# A nanobody on a helical face of arsenate reductase

The nanobody covered a largely helical surface of bacterial arsenate reductase, where leucines lay among glutamates, lysines and serines. Such a surface offers both greasy side chains to bury and polar groups to pair with.

Target sequence: MDYKAVHIVEETPSQEVILNWLETSGFELKQFFNTSGIKYRELGLKDKVGSLSNQEAAELLASDGMLLKRPILVENGTVKQIGYRKPYEELGLK

Starting nanobody: DVQLVESGGGLVQPGGSLRLSCAASESKVSDYLMAWYRQGPGEQRELVAVIFSSGILIYADSVKGRFTISRDNAKNMVYLLMSNLRPEDTAVYYCNRSAPLPWGQGTQVTVSS

The two are predicted to dock like this:
């Protein structure tokens, strides 16, 4: 049993972890990318991200942590929020 | 111990071509996203070219049409063929992968007009 059910991701996760997020969390693939970041822009990802598979997105996000949108709030291995959108109290974080 | 070693850099005139090599020691390059990065003087390291495990390719807009990333699975090598080189391509070039390894020494490319 994991007493720490909810946490903010601080380090770049492995591609296997990111793939699991993409497959299970219900967020769209693009939501995981730091679309305002210079790395995203330099690769021209705006025109490419929509055609990436979940595996390809996981590989890319794990390869360069500056591509990953943060913070990421995880509960029991599942992404609950990407970026600061809702107060954490509304998500049950106390 | 898994290592990535870059080679093939040098001094070249504008418009010239150069092929960089990335040798992997213990893991298959086909199992990972493999990528080339570059870092110019006083600049942050930038991602230049990507080959996914699937074989699909992505290039930075600044090099699209001039650079080609490829891999040779039998030799466990990744290459960056650079054509029509420009002075702004001058940088130390590095390879890395989706489960990143410590950065190597890189290989210097200098394009001098």
């Amino acid at each position: 049993m994991d007493y720490k059910a909810v946490h903010i991701v601080e380090e770049t996760p492995s591609q296997e972890v990111i793939l699991n997020w993409l497959e299970t969390s219900g967020f769209e693939l693009k939501q995981f990318f730091n679309t305002s970041g210079i790395k995203y822009r330099e690769l021209g990802l705006k025109d490419k991200v929509g055609s990436l598979s979940n595996q390809e997105a996981a590989e890319l996000l794990a390869s360069d942590g500056m591509l990953l949108k943060r913070p990421i709030l995880v509960e029991n291995g599942t992404v609950k929020q990407i970026g600061y959108r809702k107060p954490y109290e509304e998500l049950g974080l106390k | 111990d898994v290592q990535l070693v870059e080679s093939g850099g040098g001094l070249v005139q504008p418009g010239g071509s150069l092929r960089l090599s990335c040798a992997a020691s213990e893991s298959k390059v086909s199992d990972y996203l493999m990528a080339w990065y570059r870092q110019g003087p006083g600049e942050q390291r930038e991602l230049v070219a990507v080959i996914f495990s699937s074989g699909i390719l992505i290039y930075a807009d600044s090099v699209k049409g001039r650079f080609t990333i490829s891999r040779d699975n039998a030799k466990n090598m990744v290459y960056l063929l650079m054509s029509n080189l420009r002075p702004e391509d001058t940088a130390v070039y590095y390879c890395n992968r989706s489960a990143p390894l410590p950065w190597g020494q890189g290989t210097q490319v200098t394009v001098s007009s």

The structures were computed, as was the direction of each change in binding, and none was checked by experiment. Residues are numbered sequentially along each chain, not by an antibody scheme.

Initially, binder Leu33 in CDR1 and Phe52 in CDR2 rested on target Glu59 and Leu60, while binder Leu47 and Ile58 met target Leu43. CDR3 reached target Gln15 and Ser63. Each variant was made from the running best and compared with it.

## CDR2 and the target's leucines

Ile56Leu was predicted to boost binding. In CDR2, the binder's isoleucine had only grazed target Glu56, whereas leucine settled against it, although binder Phe52 lost its packing on target Leu52. Moving the side chain's branch farther from the backbone may have improved its reach to the glutamate's hydrocarbon stem. This variant became the running best.

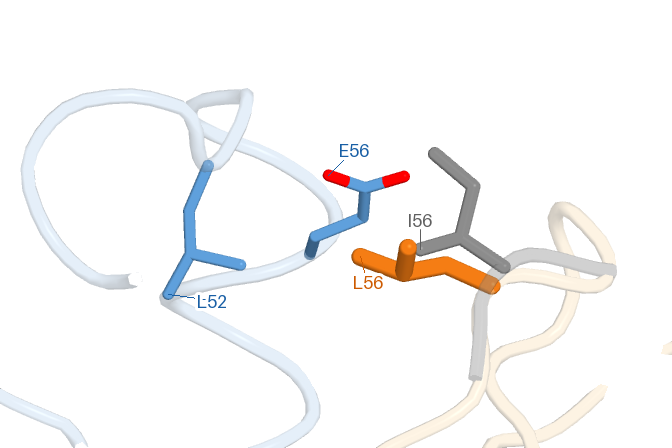
Ile56Leu beside target Leu52 and Glu56, with the old side chain gray, the new one orange and target residues blue. The close-ups each come from a single predicted structure, whose polar contacts are dashed; some don't hold up in repeat predictions, and the text doesn't count them.

Ile58Glu was expected to reduce affinity and was dropped. The binder's isoleucine had lain against target Leu43, while glutamate formed a salt bridge with target Lys48 instead. Framework hydrogen bonds to the backbones of target Ser63 and Glu42 also disappeared. Charged groups are costly to take out of water, and the new pair probably did not repay the lost hydrophobic contact and bonds.

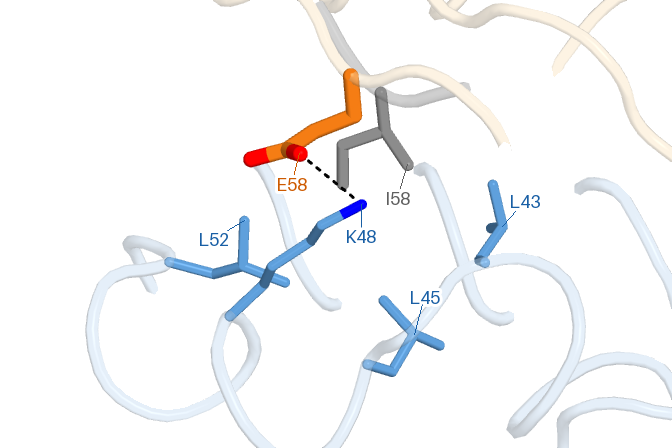
Ile58Glu among target Leu43, Leu45, Lys48 and Leu52.

With Tyr59Leu, the prediction was a boost in binding, and the edit was carried forward. Neither residue did more than brush the target near Leu43, so direct contacts did not explain the gain. Elsewhere, binder Tyr37 gained a hydrogen bond to target Asp64, binder Phe52 recovered target Leu52, and binder Ser98 met target Ser63. The smaller side chain may have let the nanobody seat differently.

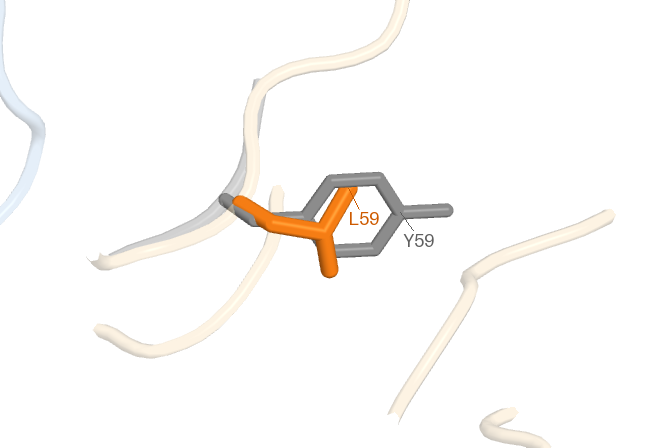
Tyr59Leu, with no target residue near enough to be drawn.

Val50Tyr was predicted to diminish binding, so valine stayed. Binder Val50 had scarcely reached target Leu60, and tyrosine pressed on both that residue and target Leu43. However, binder Phe52 and Ile58 came away from target Leu52 and Leu43 respectively, and the bond to target Asp64 broke. The large ring seemed to make its own contacts at its neighbours' expense.

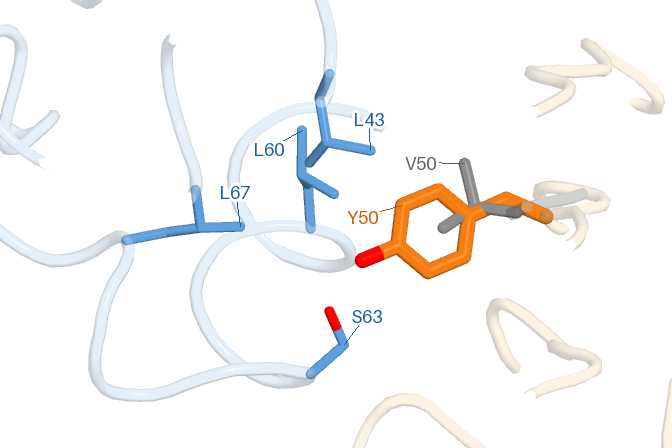
Val50Tyr with target Leu43, Leu60, Ser63 and Leu67.

## CDR1 and CDR2 around target Glu59 and Leu60

Leu33Asp + Phe52Tyr + Ile58Leu was expected to reduce affinity sharply and was discarded. Among them, the original binder residues had covered target Leu43, Leu52 and Leu60. The variant could not be placed reliably, leaving its contacts unknown. An aspartate near target Glu59 could have been repelled, but the three edits' effects could not be separated.

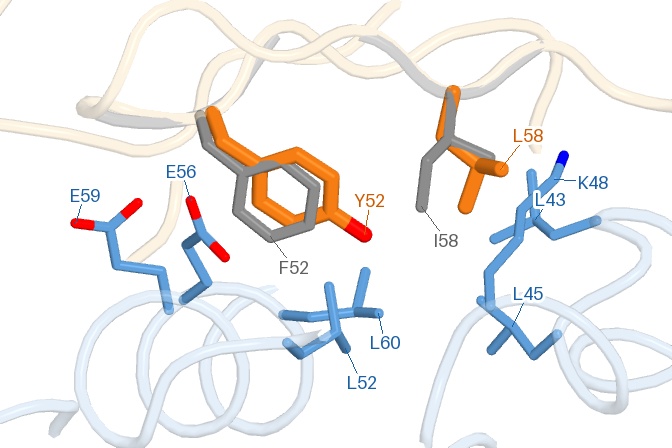
Phe52Tyr and Ile58Leu, laid onto the earlier design's pose, near target Leu43, Lys48, Leu52, Glu56 and Leu60.

Leu33Ile alone was predicted to diminish binding greatly. Binder Leu33 had fitted against target Glu59 and Leu60, but its isomer yielded no trustworthy arrangement of the complex. Since the two are similarly greasy, shape was the likely issue: isoleucine branches right beside the backbone and fills space differently. Leucine was retained.

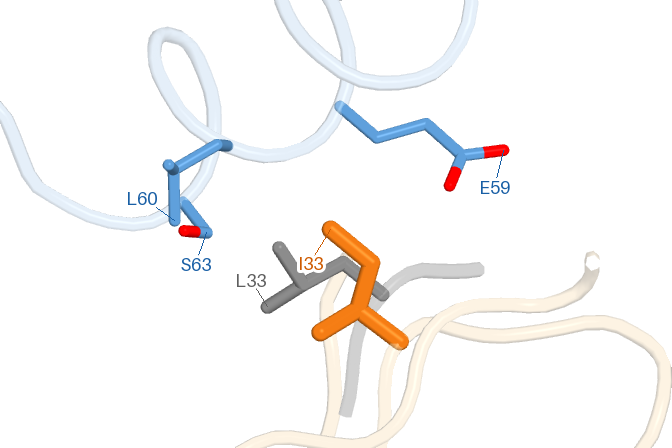
Leu33Ile facing target Glu59, Leu60 and Ser63.

For Leu33His, a large reduction in affinity was again expected, and the running best stood. No dependable binding geometry emerged to replace leucine's packing on target Glu59 and Leu60. A flat, polar ring presumably matched neither the shape nor the hydrophobic character of this spot.

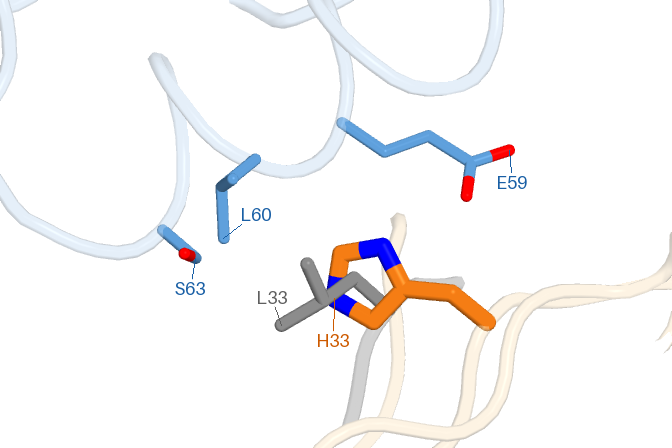
Leu33His beside target Glu59, Leu60 and Ser63.

## CDR3 and the neighbouring loops

Asp31Gln + Phe52Trp + Pro100Arg was predicted to diminish binding severely and was set aside. Binder position 31 remained marginal. Tryptophan kept phenylalanine's packing partners and added a hydrogen bond to the backbone of target Glu56. Arginine exchanged proline's contact with target Ser63 for bonds to the backbones of target Thr12 and Pro13. Meanwhile, hydrogen bonds to target Asp64 and Lys39 vanished, as did one to target Glu59. The added bulk may have disturbed the wider interface, though no single edit could be blamed.

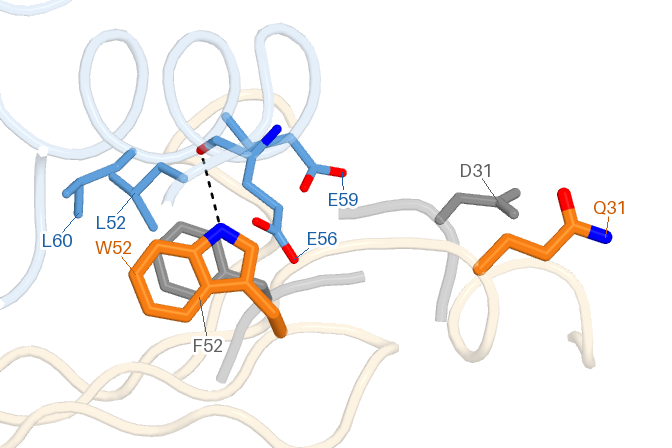
Phe52Trp and Asp31Gln with target Leu52, Glu56, Glu59 and Leu60.

Pro100Asn left predicted binding about the same and was not adopted. Proline had leaned on target Ser63, whereas asparagine merely skimmed target Thr12 and Ala62. Binder Ser98 lost its hold, but binder Leu33 now packed against target Ser63, and binder Ala99 bonded to that serine backbone to backbone. These changes plausibly cancelled out.

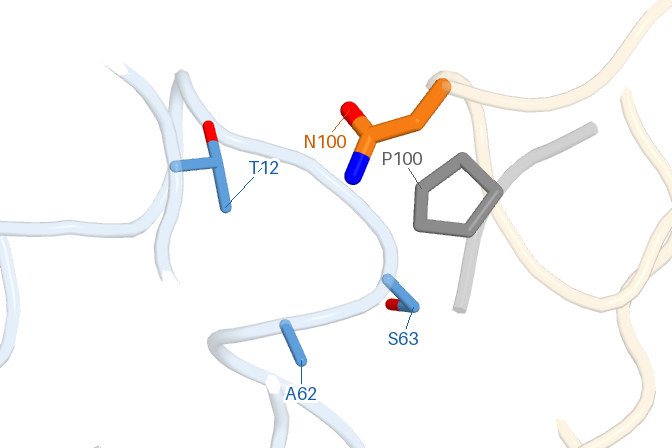
Pro100Asn near target Thr12, Ala62 and Ser63.

## The hydrophobic face of CDR2

Ile58Tyr was expected to reduce affinity, so isoleucine remained. Tyrosine preserved the packing on target Leu43 and Lys48 and added a bond to the leucine's backbone. Yet the framework lost its hydrogen bonds to target Asp64 and Lys39, even as a close approach of like charges at target Glu42 was relieved. As with glutamate here, a longer, more polar side chain seemed to unsettle the framework.

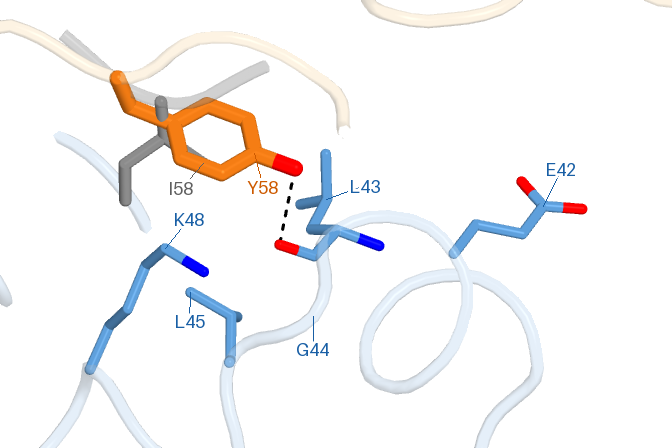
Ile58Tyr among target Glu42, Leu43, Gly44, Leu45 and Lys48.

Phe52Asn was predicted to diminish binding by a wide margin and was rejected. The binder's phenyl ring had spanned target Leu52, Glu56 and Leu60, and with asparagine the nanobody's position became uncertain. A short amide probably could not cover two leucines as the ring had.

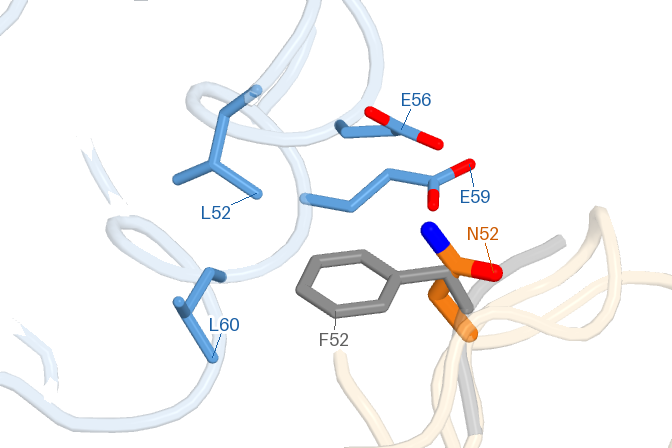
Phe52Asn facing target Leu52, Glu56, Glu59 and Leu60.

Val50Ile + Ser53Thr + Leu59Ile was expected to leave affinity essentially unchanged. Binder Ile50 reached target Leu43, Thr53 kept serine's hydrogen bonds to target Glu59 while adding packing, and the backbone of binder Ile59 bonded to target Lys48. The bond from binder Tyr37 to target Asp64 was lost. These conservative edits appeared tolerable together, but were not carried forward.

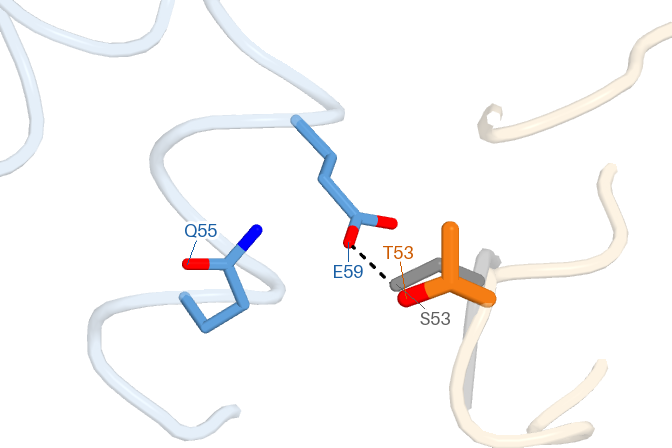
Ser53Thr beside target Gln55 and Glu59.

## The rim of the interface

Tyr32Lys made no clear difference to predicted binding, and tyrosine stayed. Both side chains hovered near target Gln15 and Glu59, with lysine also approaching target Glu16. Binder Asp31 gained a backbone bond to target Gln15, but the lysine formed no salt bridge. A charge merely near acidic residues apparently offered little.

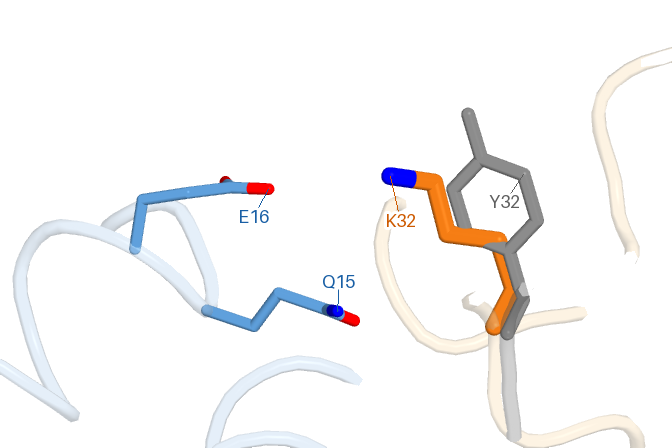
Tyr32Lys near target Gln15 and Glu16.

Leu56Lys + Ser98Lys + Pro100Asp was expected to enhance affinity and became the running best. Binder Lys56 retained leucine's contact with target Glu56, added packing on target Leu52, and hydrogen-bonded to both the backbone and side chain of target Ser51. Lysine suits such a boundary, having a hydrocarbon stem and a tip that donates hydrogen bonds.

In CDR3, Lys98 and Asp100 made only glancing contacts, giving up the bond to target Gln15 and packing on target Glu59 and Ser63. Binder Leu33 and Ala99 engaged target Ser63 instead, and binder Asp61 formed a salt bridge with target Lys48. Lys56 offered an attractive explanation, but no variant isolated it.

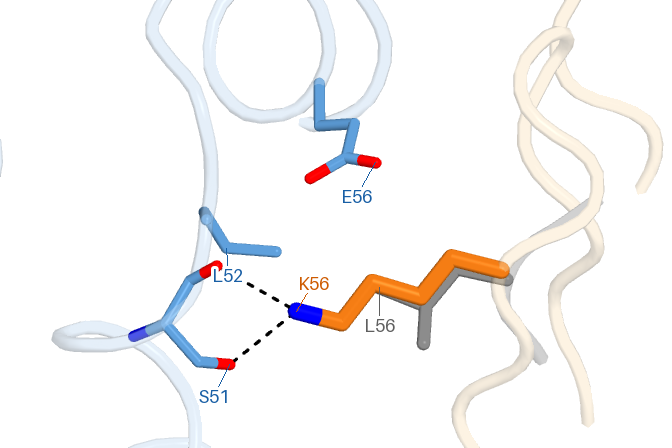
Leu56Lys with target Ser51, Leu52 and Glu56.

## Side chains facing target Leu43 and Ser63

Ile58Val was predicted to leave binding much as it was, so the running best was kept. Valine held on to target Leu43 but lacked isoleucine's packing on target Lys48. Alongside the glutamate and tyrosine results, this suggested that a compact hydrophobic group against the leucine mattered more than reaching the lysine.

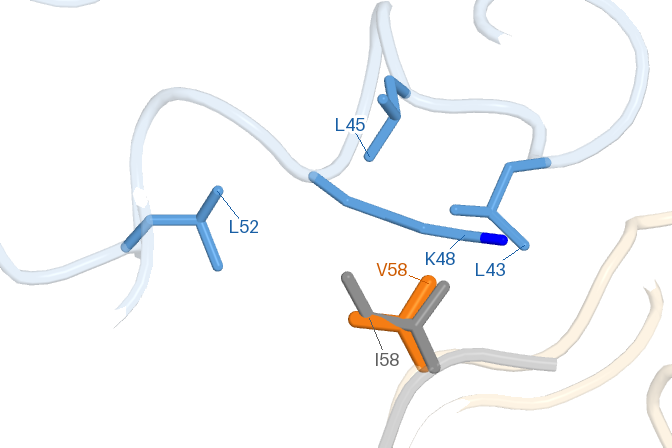
Ile58Val among target Leu43, Leu45, Lys48 and Leu52.

Leu33Lys + Lys98Ala + Ala99Arg was expected to reduce affinity and was not kept. Binder Lys33 still lay against target Glu59 and now bonded to target Ser63, but no longer covered target Leu60. Binder Ala98 made no lasting contact, and Arg99 lost alanine's backbone bond to target Ser63. The nanobody shifted, gaining a salt bridge to target Lys39 while binder Phe52 also left target Leu60. Uncovering that leucine was a plausible cost, although the edits were tested only together.

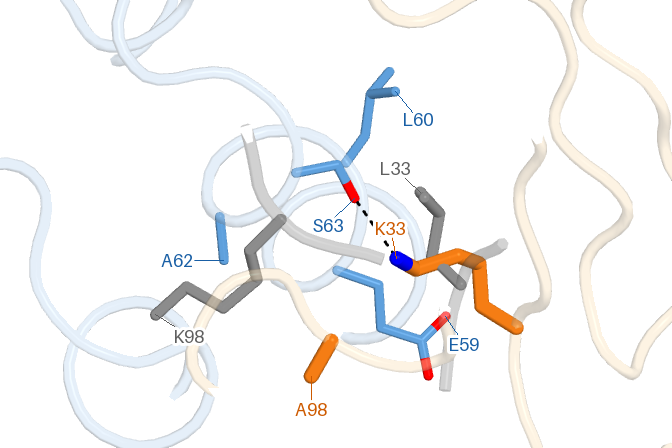
Leu33Lys and Lys98Ala near target Glu59, Leu60, Ala62 and Ser63.

## The whole interface

The overall best design differed from the start by Ile56Lys + Tyr59Leu + Ser98Lys + Pro100Asp. Together these edits were predicted to boost binding greatly, and the interface was modelled with confidence.

Final nanobody: DVQLVESGGGLVQPGGSLRLSCAASESKVSDYLMAWYRQGPGEQRELVAVIFSSGKLILADSVKGRFTISRDNAKNMVYLLMSNLRPEDTAVYYCNRKADLPWGQGTQVTVSS

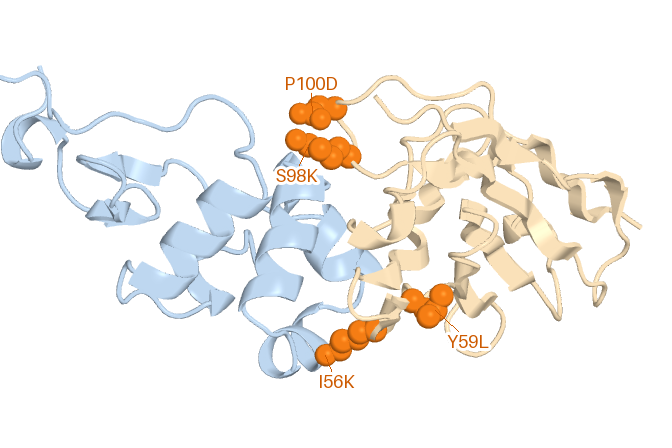
The final complex, with the target pale blue, the binder pale orange and side chains that differ from the start as orange spheres.

The predictions favored a binder that covered the target's leucines with closely fitting hydrophobic side chains: leucine at binder position 33, phenylalanine at 52, and isoleucine or valine at 58. They preferred modest aliphatic residues to tyrosine at binder positions 50 and 59. At binder position 56, leucine improved on isoleucine, and lysine reaching target Ser51 was favored in company with Lys98 and Asp100.

Polar contacts surrounded this core. Binder Ser53 and Ser54 bonded to target Glu59 and Glu56, framework Tyr37, Arg45 and Asp61 engaged target Asp64, Lys39 and Lys48 respectively, and the backbone of binder Ala99 held target Ser63. Binder positions 32 and 100 tolerated the single edits tried.

The predictions argued against reshaping binder Leu33, replacing Phe52 with a small polar residue, or placing an acid or a large ring at position 58. A new hydrogen bond or salt bridge was not enough to improve predicted binding when the surrounding fit suffered.